The target is a beta/gamma crystallin from Rhodobacterales, possibly a single domain of the full protein. The site is a stretch of beta strands and neighboring loops, and our binder is a nanobody.

Here is the target: MTPFQCTTFAAILIATPALAQNDVFYVSGAGDDYTIASNANGYVLTSRYPKARFVEAGADSRVVRGVETFYFGKDCDAFHDLFGNGTWGWANGGFGAEFDGFRLMFPRQELPEGPGLDCRW

And here is the starting design: ELQLVESGGGLVQAGGSLTVSCAASGFTLSDYIAGWSRQAPGKERELVAGISRGGRAAYADTVKGRFTISRDNAKNTLYLQMNSLKPEDTAMYYCARPKSRSAIFTIGSGYWGQGTQVTVSG

Co-folded model of the target and the binder:
Amino acid sequence: MTPFQCTTFAAILIATPALAQNDVFYVSGAGDDYTIASNANGYVLTSRYPKARFVEAGADSRVVRGVETFYFGKDCDAFHDLFGNGTWGWANGGFGAEFDGFRLMFPRQELPEGPGLDCRW
Amino acid sequence: ELQLVESGGGLVQAGGSLTVSCAASGFTLSDYIAGWSRQAPGKERELVAGISRGGRAAYADTVKGRFTISRDNAKNTLYLQMNSLKPEDTAMYYCARPKSRSAIFTIGSGYWGQGTQVTVSG
């Protein structure tokens, strides 16, 4: 009996759509890779690798680590579970999002077809 | 004239210890959250540790229990004490602070120094 039998079941469940095998990576201004998918509500940006952030919260200050997800909405709103609400838009030569204390930029890159194409900064 | 200057890196054997320092000038270090990140060749930068303005520390899981971040306000200096070093700790180590009074420290924004090389052999 191996200690990792549960890992085998998880790998079977993750054998998902072939679209994940053709990932196009978008590179942020800080050099981080993302995949981007669209749906009826906007875009979902998922980091290629786990990210860690220090969050000051008095006695509860902590490092949060995981694959990060940014949501770009069709109303030009943006969301991240740590940075909260922001805005996103197209700019000459790229696109990006603004949050309180954080800016995510993708210079010289274009989003795939989807909602929110008229979001200007 | 804002500067962050890392020092104290070097070659150390696996299982050994090393302390790196970050001297800050042009601003008061304790007015900001601050932290250490590292980058190994061919790898993305990763957060190692952070310290709040009030002195509370937190660590990435990969270093928790082995590394200690601290700040000496009188010397305006940030420290990272690294114990039980492993070859995978080999990296350029950078100290950093955010540009503003953000409560979130992240790699790729803010001010950071030139780095100090830590090499763990064995």

Every structure and verdict here is computed, and none has been checked by experiment. Numbering runs sequentially along each chain, without an antibody scheme.

At the outset, binder I33, L47, S52, A58 and F105 gather around target F54, a strand residue. Target E56, in a loop, forms a salt bridge with binder R53. The binder's CDR3 makes backbone hydrogen bonds to F54 and E56 and reaches target L82, F83 and F102. Notice that the target has an R53 of its own.

## Round 1

We begin in CDR3 with S102→K and T106→A, and the result is a predicted gain. The serine only grazes target G101, whereas the longer, positive lysine forms a salt bridge with target D100. Alanine gives up threonine's hydrogen bond to target R53, stays against R53 and F102, and adds F83. Either swap could be responsible, and both enter the running best.

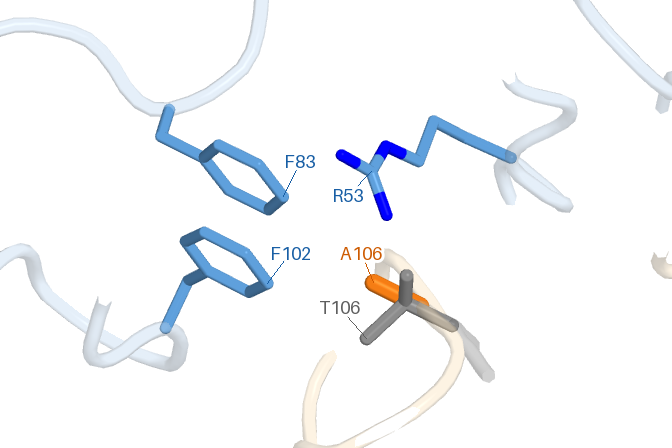
T106→A beside target R53, F83 and F102, with the old side chain gray, the new one orange and target residues blue. Dashes in these pictures mark polar contacts in a single prediction; the text goes by what most predictions agree on, which may be fewer bonds.

## Round 2

Next comes I104→V, also in CDR3, which is predicted to be neutral. Isoleucine touches target V55, L82 and F83; valine, a carbon shorter, keeps only F83, while binder S52 picks up target F54. That extra hydrophobic reach seems dispensable. The running best keeps I104.

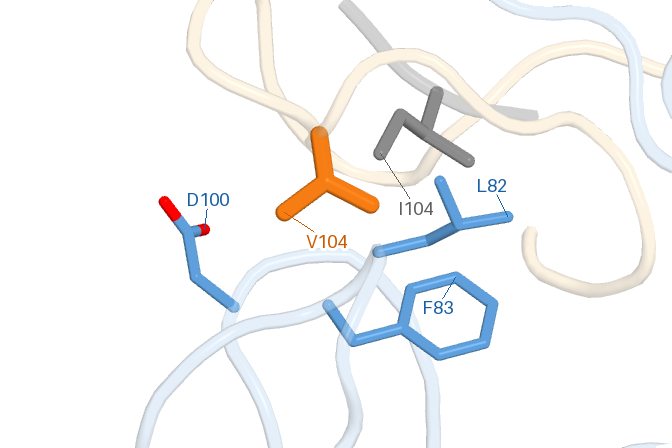
I104→V near target L82, F83 and D100, with the old binder laid onto the new pose.

## Round 3

Combining R53→S in CDR2 with A103→G and I104→W in CDR3 gives a large predicted loss. Serine surrenders the arginine's salt bridge and hydrogen bond to target E56. Glycine preserves the backbone bond from position 103 to E56, and tryptophan holds target L82 and F83 while trading V55 for G101. The missing charge pair is a plausible cause, though a floppier or more crowded CDR3 could contribute.

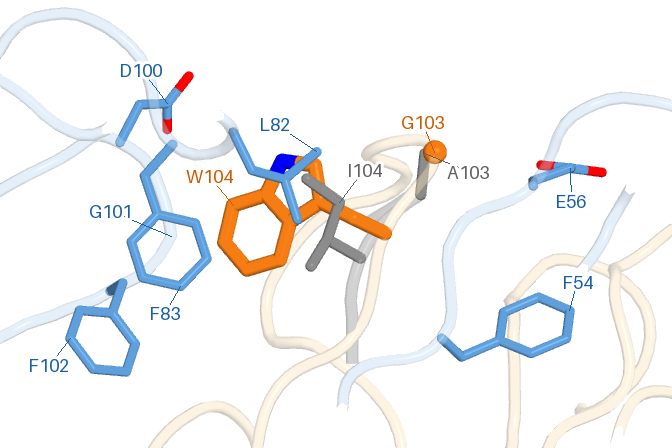
I104→W and A103→G among target F54, E56, L82, F83 and G101.

## Round 4

The CDR3 swaps I104→V, G108→D and S109→T together leave the prediction about level. Valine now bonds backbone to backbone with target E56, while the backbone bonds of binder A103 and F105 disappear, as does K102's salt bridge. The aspartate only brushes target R53, and threonine rests on target F102 as serine does. Gains and losses may cancel, and nothing is carried forward.

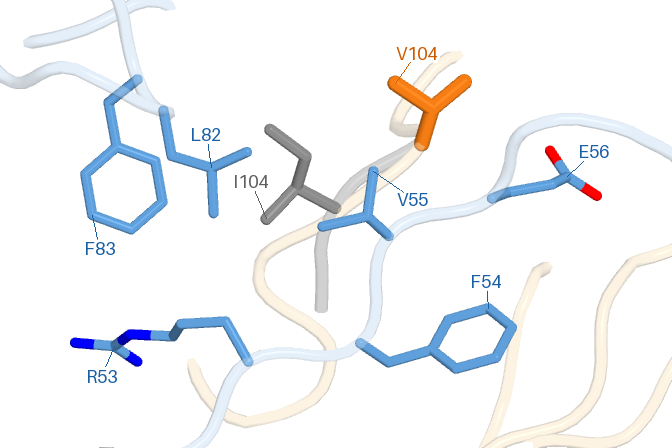
I104→V with target R53 through E56, L82 and F83.

## Round 5

Now we take I33→L in CDR1, Y59→F in CDR2 and I104→L in CDR3, a set strongly disfavored by the calculation. In the running best, I33 lies against target F54 and E56, Y59 skims target V63, and I104 meets target V55, L82 and F83. The variant has no reliable pose to inspect. Leucine branches differently from isoleucine, so shape may matter, but we cannot single out a swap.

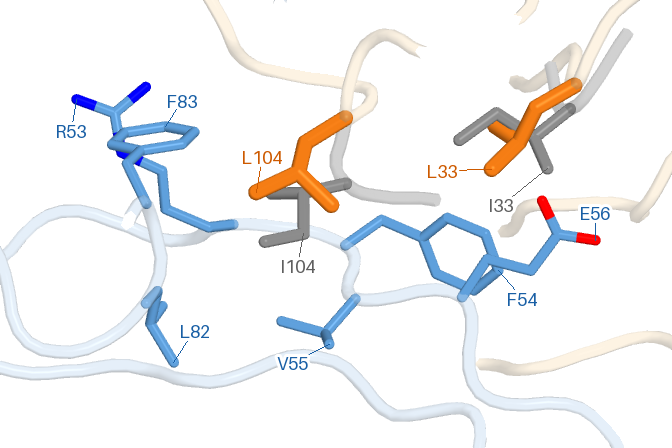
I104→L and I33→L with target F54, V55, E56, L82 and F83.

## Round 6

On its own, S109→T in CDR3 is predicted to be deleterious. Either side chain sits against target F102, and binder S52 even gains contact with target F54. The contacts don't explain this loss, and serine stays.

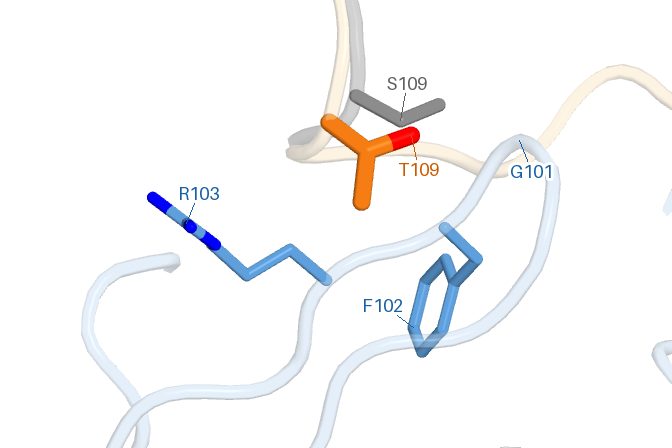
S109→T alongside target G101, F102 and R103.

## Round 7

Back in CDR1, I33→N brings a large predicted loss. Isoleucine offers a hydrophobic surface to target F54 and also touches E56. With asparagine, similar in size but polar, the binder cannot be placed with confidence. Since this is a lone swap, we can infer that nonpolar packing matters here.

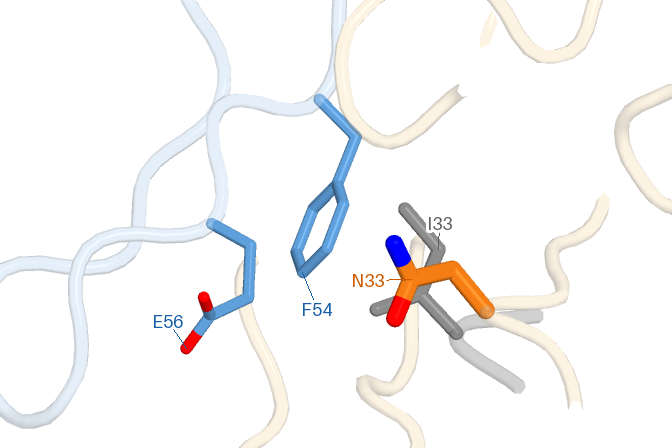
I33→N next to target F54 and E56.

## Round 8

Within CDR3, S100→T, I104→V and G108→D are together favored by the calculation. Where glycine hardly reaches target A30, aspartate forms a salt bridge with target R53. Valine exchanges isoleucine's packing for a backbone bond to target E56. Binder A103 and F105 lose their backbone bonds, but F105 gains target F83 and binder I107 gains target F54.

Position 100 has no lasting contact before or after. Yet the other two swaps also appear in the neutral round 4, so an indirect effect of T100, or keeping S109, may make the difference. All three join the running best.

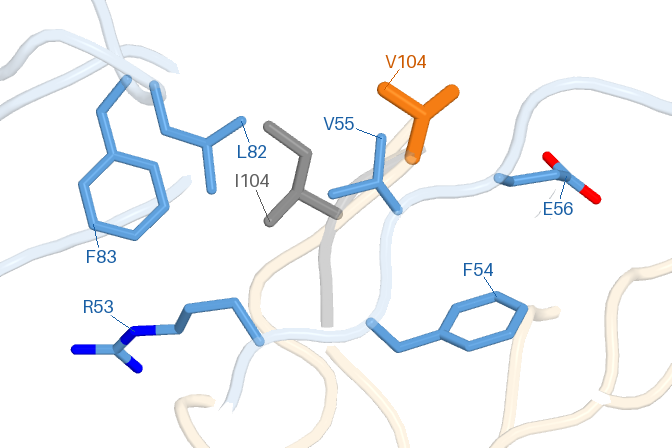
I104→V amid target R53, F54, V55, E56, L82 and F83.

## Round 9

With S52→H in CDR2, the predicted loss is large. The small serine fits against target E56, and the histidine variant yields no trustworthy pose. A reasonable inference is that there is too little room for a ring.

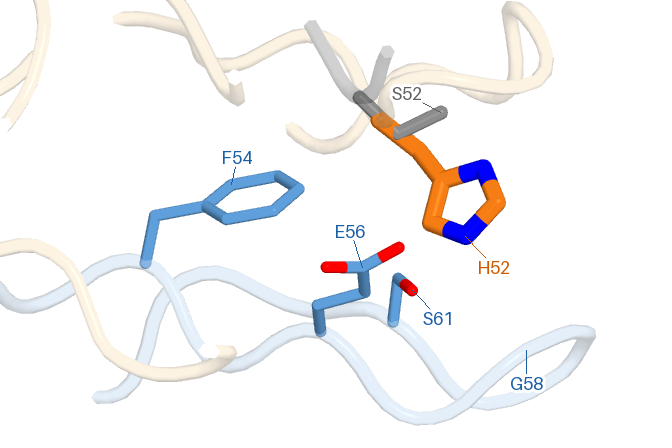
S52→H near target F54, E56, G58 and S61.

## Round 10

Next door in CDR2, I51→T is predicted to be strongly deleterious. Both residues make only glancing contact with target F54, and the changes appear in CDR3. The backbone bond to target E56 moves from binder V104 to A103, F105 leaves target F83, and I107 leaves F54, although K102 and V104 gain some packing. Perhaps isoleucine supports the nanobody's own fold; its direct contacts offer no explanation.

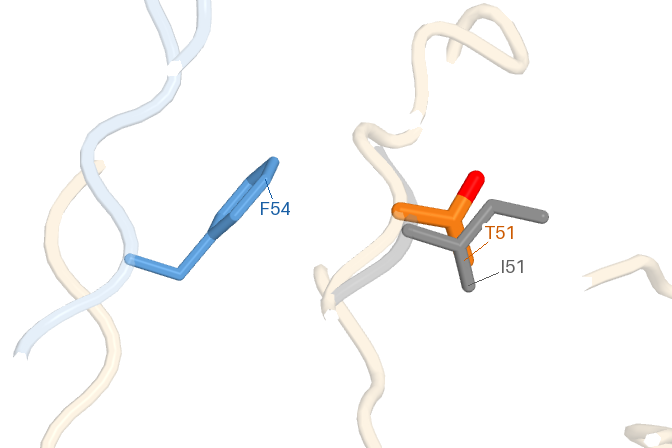
I51→T and target F54.

## Round 11

Here G50→S and R53→Q in CDR2 accompany V104→F in CDR3, and the calculation heavily disfavors them. No dependable pose emerges, so we have only chemistry to go on. Glutamine lacks the charge for a salt bridge with target E56, serine adds a side chain close to target F54, and phenylalanine adds bulk where valine's backbone meets E56. Any of these could hurt.

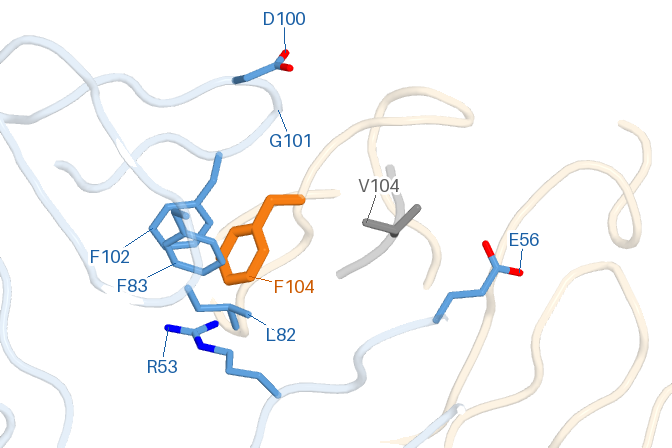
V104→F near target R53, E56, L82 and F83, with the variant laid onto the earlier design's pose.

## Round 12

Pairing S52→A in CDR2 with S109→W in CDR3 produces a steep predicted loss. Alanine maintains the contact with target E56, but tryptophan loses serine's contact with target F102 and merely grazes F54. Binder I107 also moves from target F54 to F83 and F102. The large ring may be rearranging CDR3, though the missing hydroxyl at 52 remains a suspect.

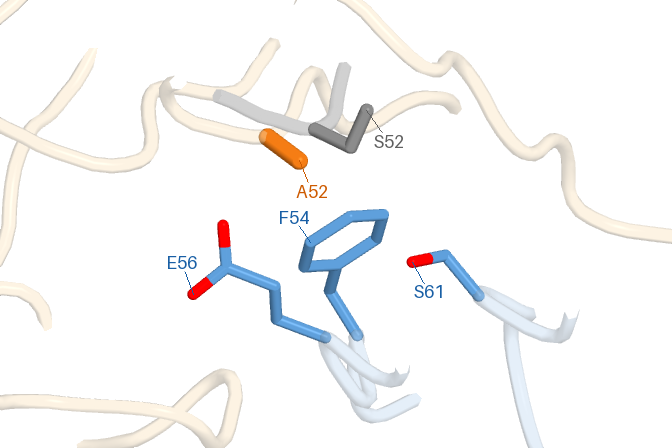
S52→A beside target F54, E56 and S61.

## Round 13

Three CDR2 swaps, G50→L, S52→L and R53→K, are sharply disfavored by the calculation. The binder's placement becomes uncertain. Leucines replace very small residues beside target F54 and E56, which suggests crowding. Lysine keeps the positive charge but may not reproduce arginine's geometry at E56. The design from round 8 remains the running best.

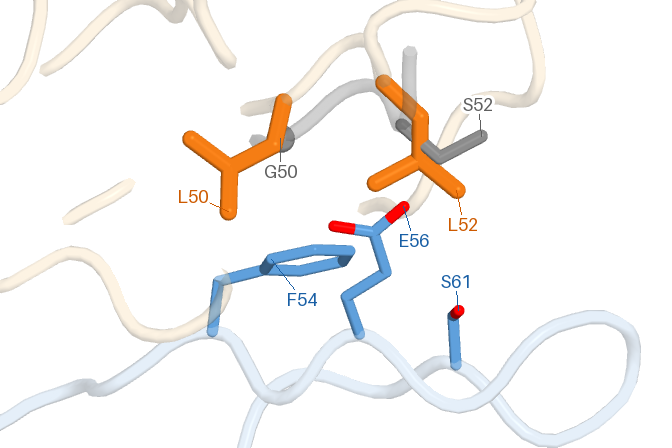
S52→L and G50→L with target F54, E56 and S61.

## Round 14

We return to CDR3 for A106→G, which is predicted to be beneficial. Alanine's packing against target F83 and F102 goes, and glycine only skims target A52 and R53. But the pose shifts. Binder T100 now hydrogen-bonds to target D100 and touches G101, and binder K102 bonds to the backbone of target F83.

Meanwhile, framework E44 leaves the like-charged target D32, at the cost of a hydrogen bond to D33. Glycine's small size or flexibility probably lets the binder settle differently. This becomes the running best.

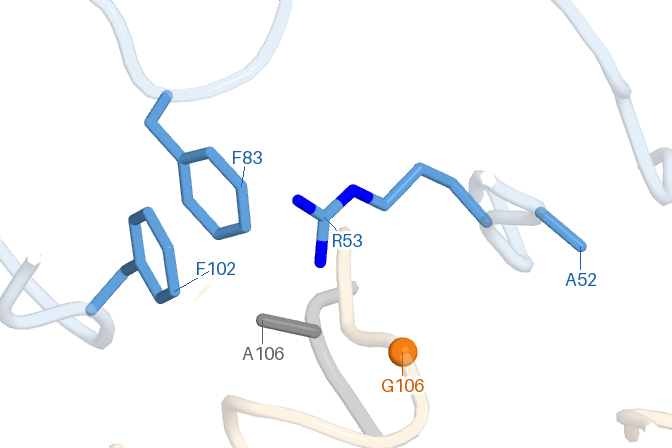
A106→G among target A52, R53, F83 and F102.

## Round 15

For G50→Y and A58→G, both in CDR2, we get a large predicted loss. Tyrosine lies against target F54 and V63, which glycine scarcely reaches, but position 58 loses its hold on target F54 and R62. The new hydrogen bonds from binder T100 and K102 also vanish. The ring may nudge the binder out of place, or alanine's methyl may be needed.

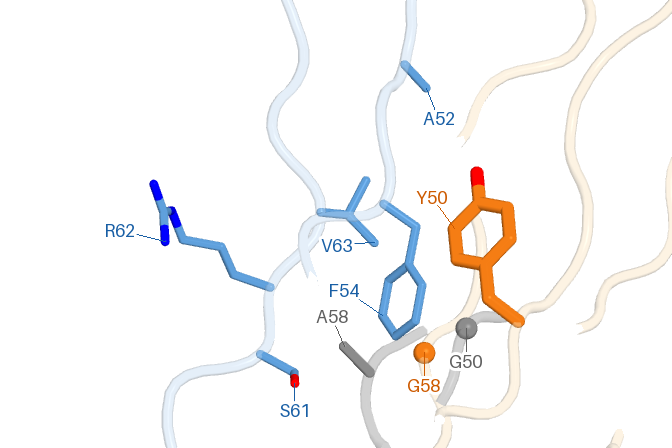
G50→Y and A58→G near target F54, R62 and V63.

## Round 16

K102→S restores the starting residue in CDR3, with essentially no predicted change. Lysine's hydrogen bond to target F83 and its packing on F83 and D100 give way to faint contacts with D100 and G101. Binder T100 gains a bond to the backbone of target G101, which may compensate. Lysine stays in the running best, although it looks optional in this setting.

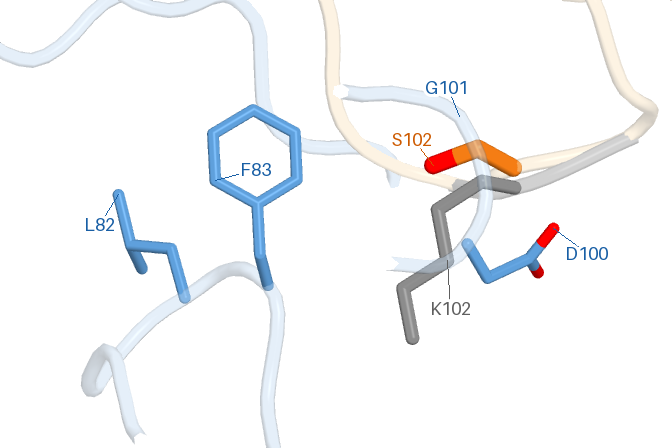
K102→S beside target L82, F83, D100 and G101.

## Round 17

One swap in each CDR, I33→P, R53→L and V104→L, adds up to a predicted loss. Proline drops the contacts with target F54 and E56, and L53 drops the salt bridge to E56. L104 keeps target L82 and F83, trading target R53 for V55. Binder S52 and R56 find new hydrogen bonds while T100 and K102 lose theirs, so any compensation seems incomplete.

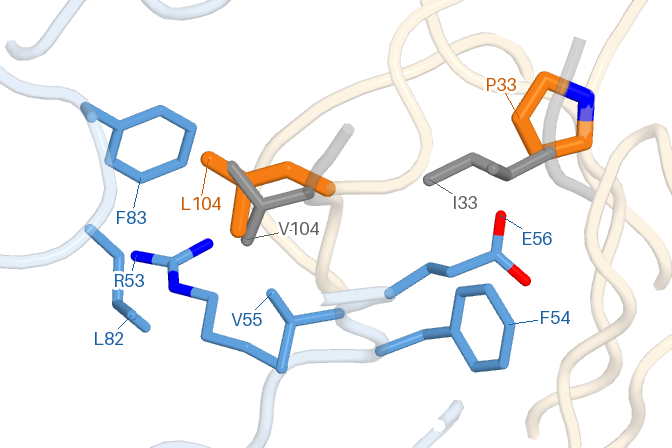
V104→L and I33→P with target F54, V55, E56, L82 and F83.

## Round 18

R56→K in CDR2, with D108→N and S109→R in CDR3, is predicted to be highly deleterious. In the running best, D108 forms salt bridges with target K51 and R53, which neutral asparagine cannot keep. R109 pairs with target E98 but also approaches the positive target R103, and position 56 moves from target A59 to S61. Binder E44 is back beside target D32, and the T100 and K102 hydrogen bonds are gone. Poorer charge matching is a likely explanation, though no swap is isolated.

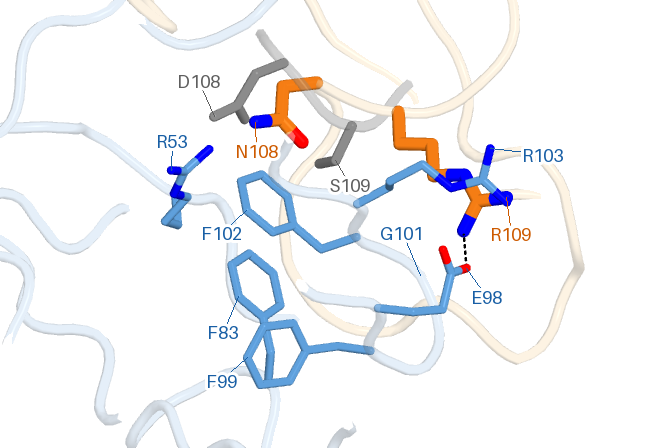
D108→N and S109→R among target R53, E98, F102 and R103.

## What this target wants

The overall best is the design from round 14, carrying S100→T, S102→K, I104→V, T106→G and G108→D, a large predicted gain over the start.

Here is its sequence: ELQLVESGGGLVQAGGSLTVSCAASGFTLSDYIAGWSRQAPGKERELVAGISRGGRAAYADTVKGRFTISRDNAKNTLYLQMNSLKPEDTAMYYCARPKTRKAVFGIDSGYWGQGTQVTVSG

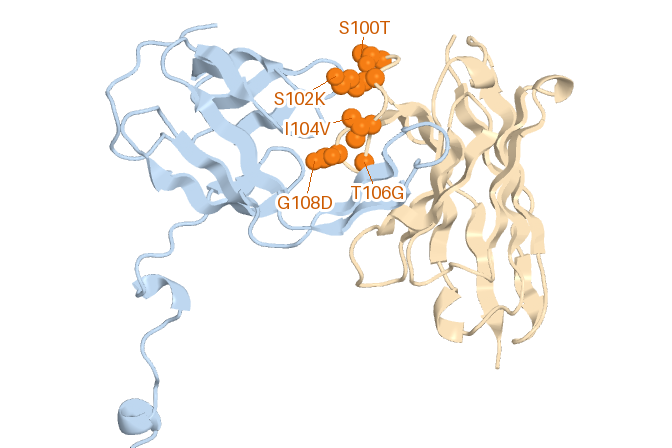
The final complex, with the target pale blue, the binder pale orange and side chains that differ from the start as orange spheres.

So what do the predictions favor? First, a close fit around target F54 and E56. Binder I33, L47, A58 and F105 give F54 nonpolar company, while a small S52 and a positive R53 meet E56. The backbones of binder A103 and F105 hydrogen-bond to the same stretch.

Second, they favor a CDR3 that suits the neighboring surface: glycine at 106, an acidic residue at 108 facing target K51 and R53, and serine at 109 against target F102. Threonine at 100 offers a hydrogen bond to target D100. There is some latitude at 104, where valine and isoleucine fare alike near target F83, and at 102, where lysine and serine do.

Finally, the predictions argue against asparagine at binder position 33, histidine at 52, and threonine at 51 or 109, each disfavored alone. Enlarging binder G50, replacing binder R53 and neutralizing D108 also look risky, although that evidence comes only from combined swaps.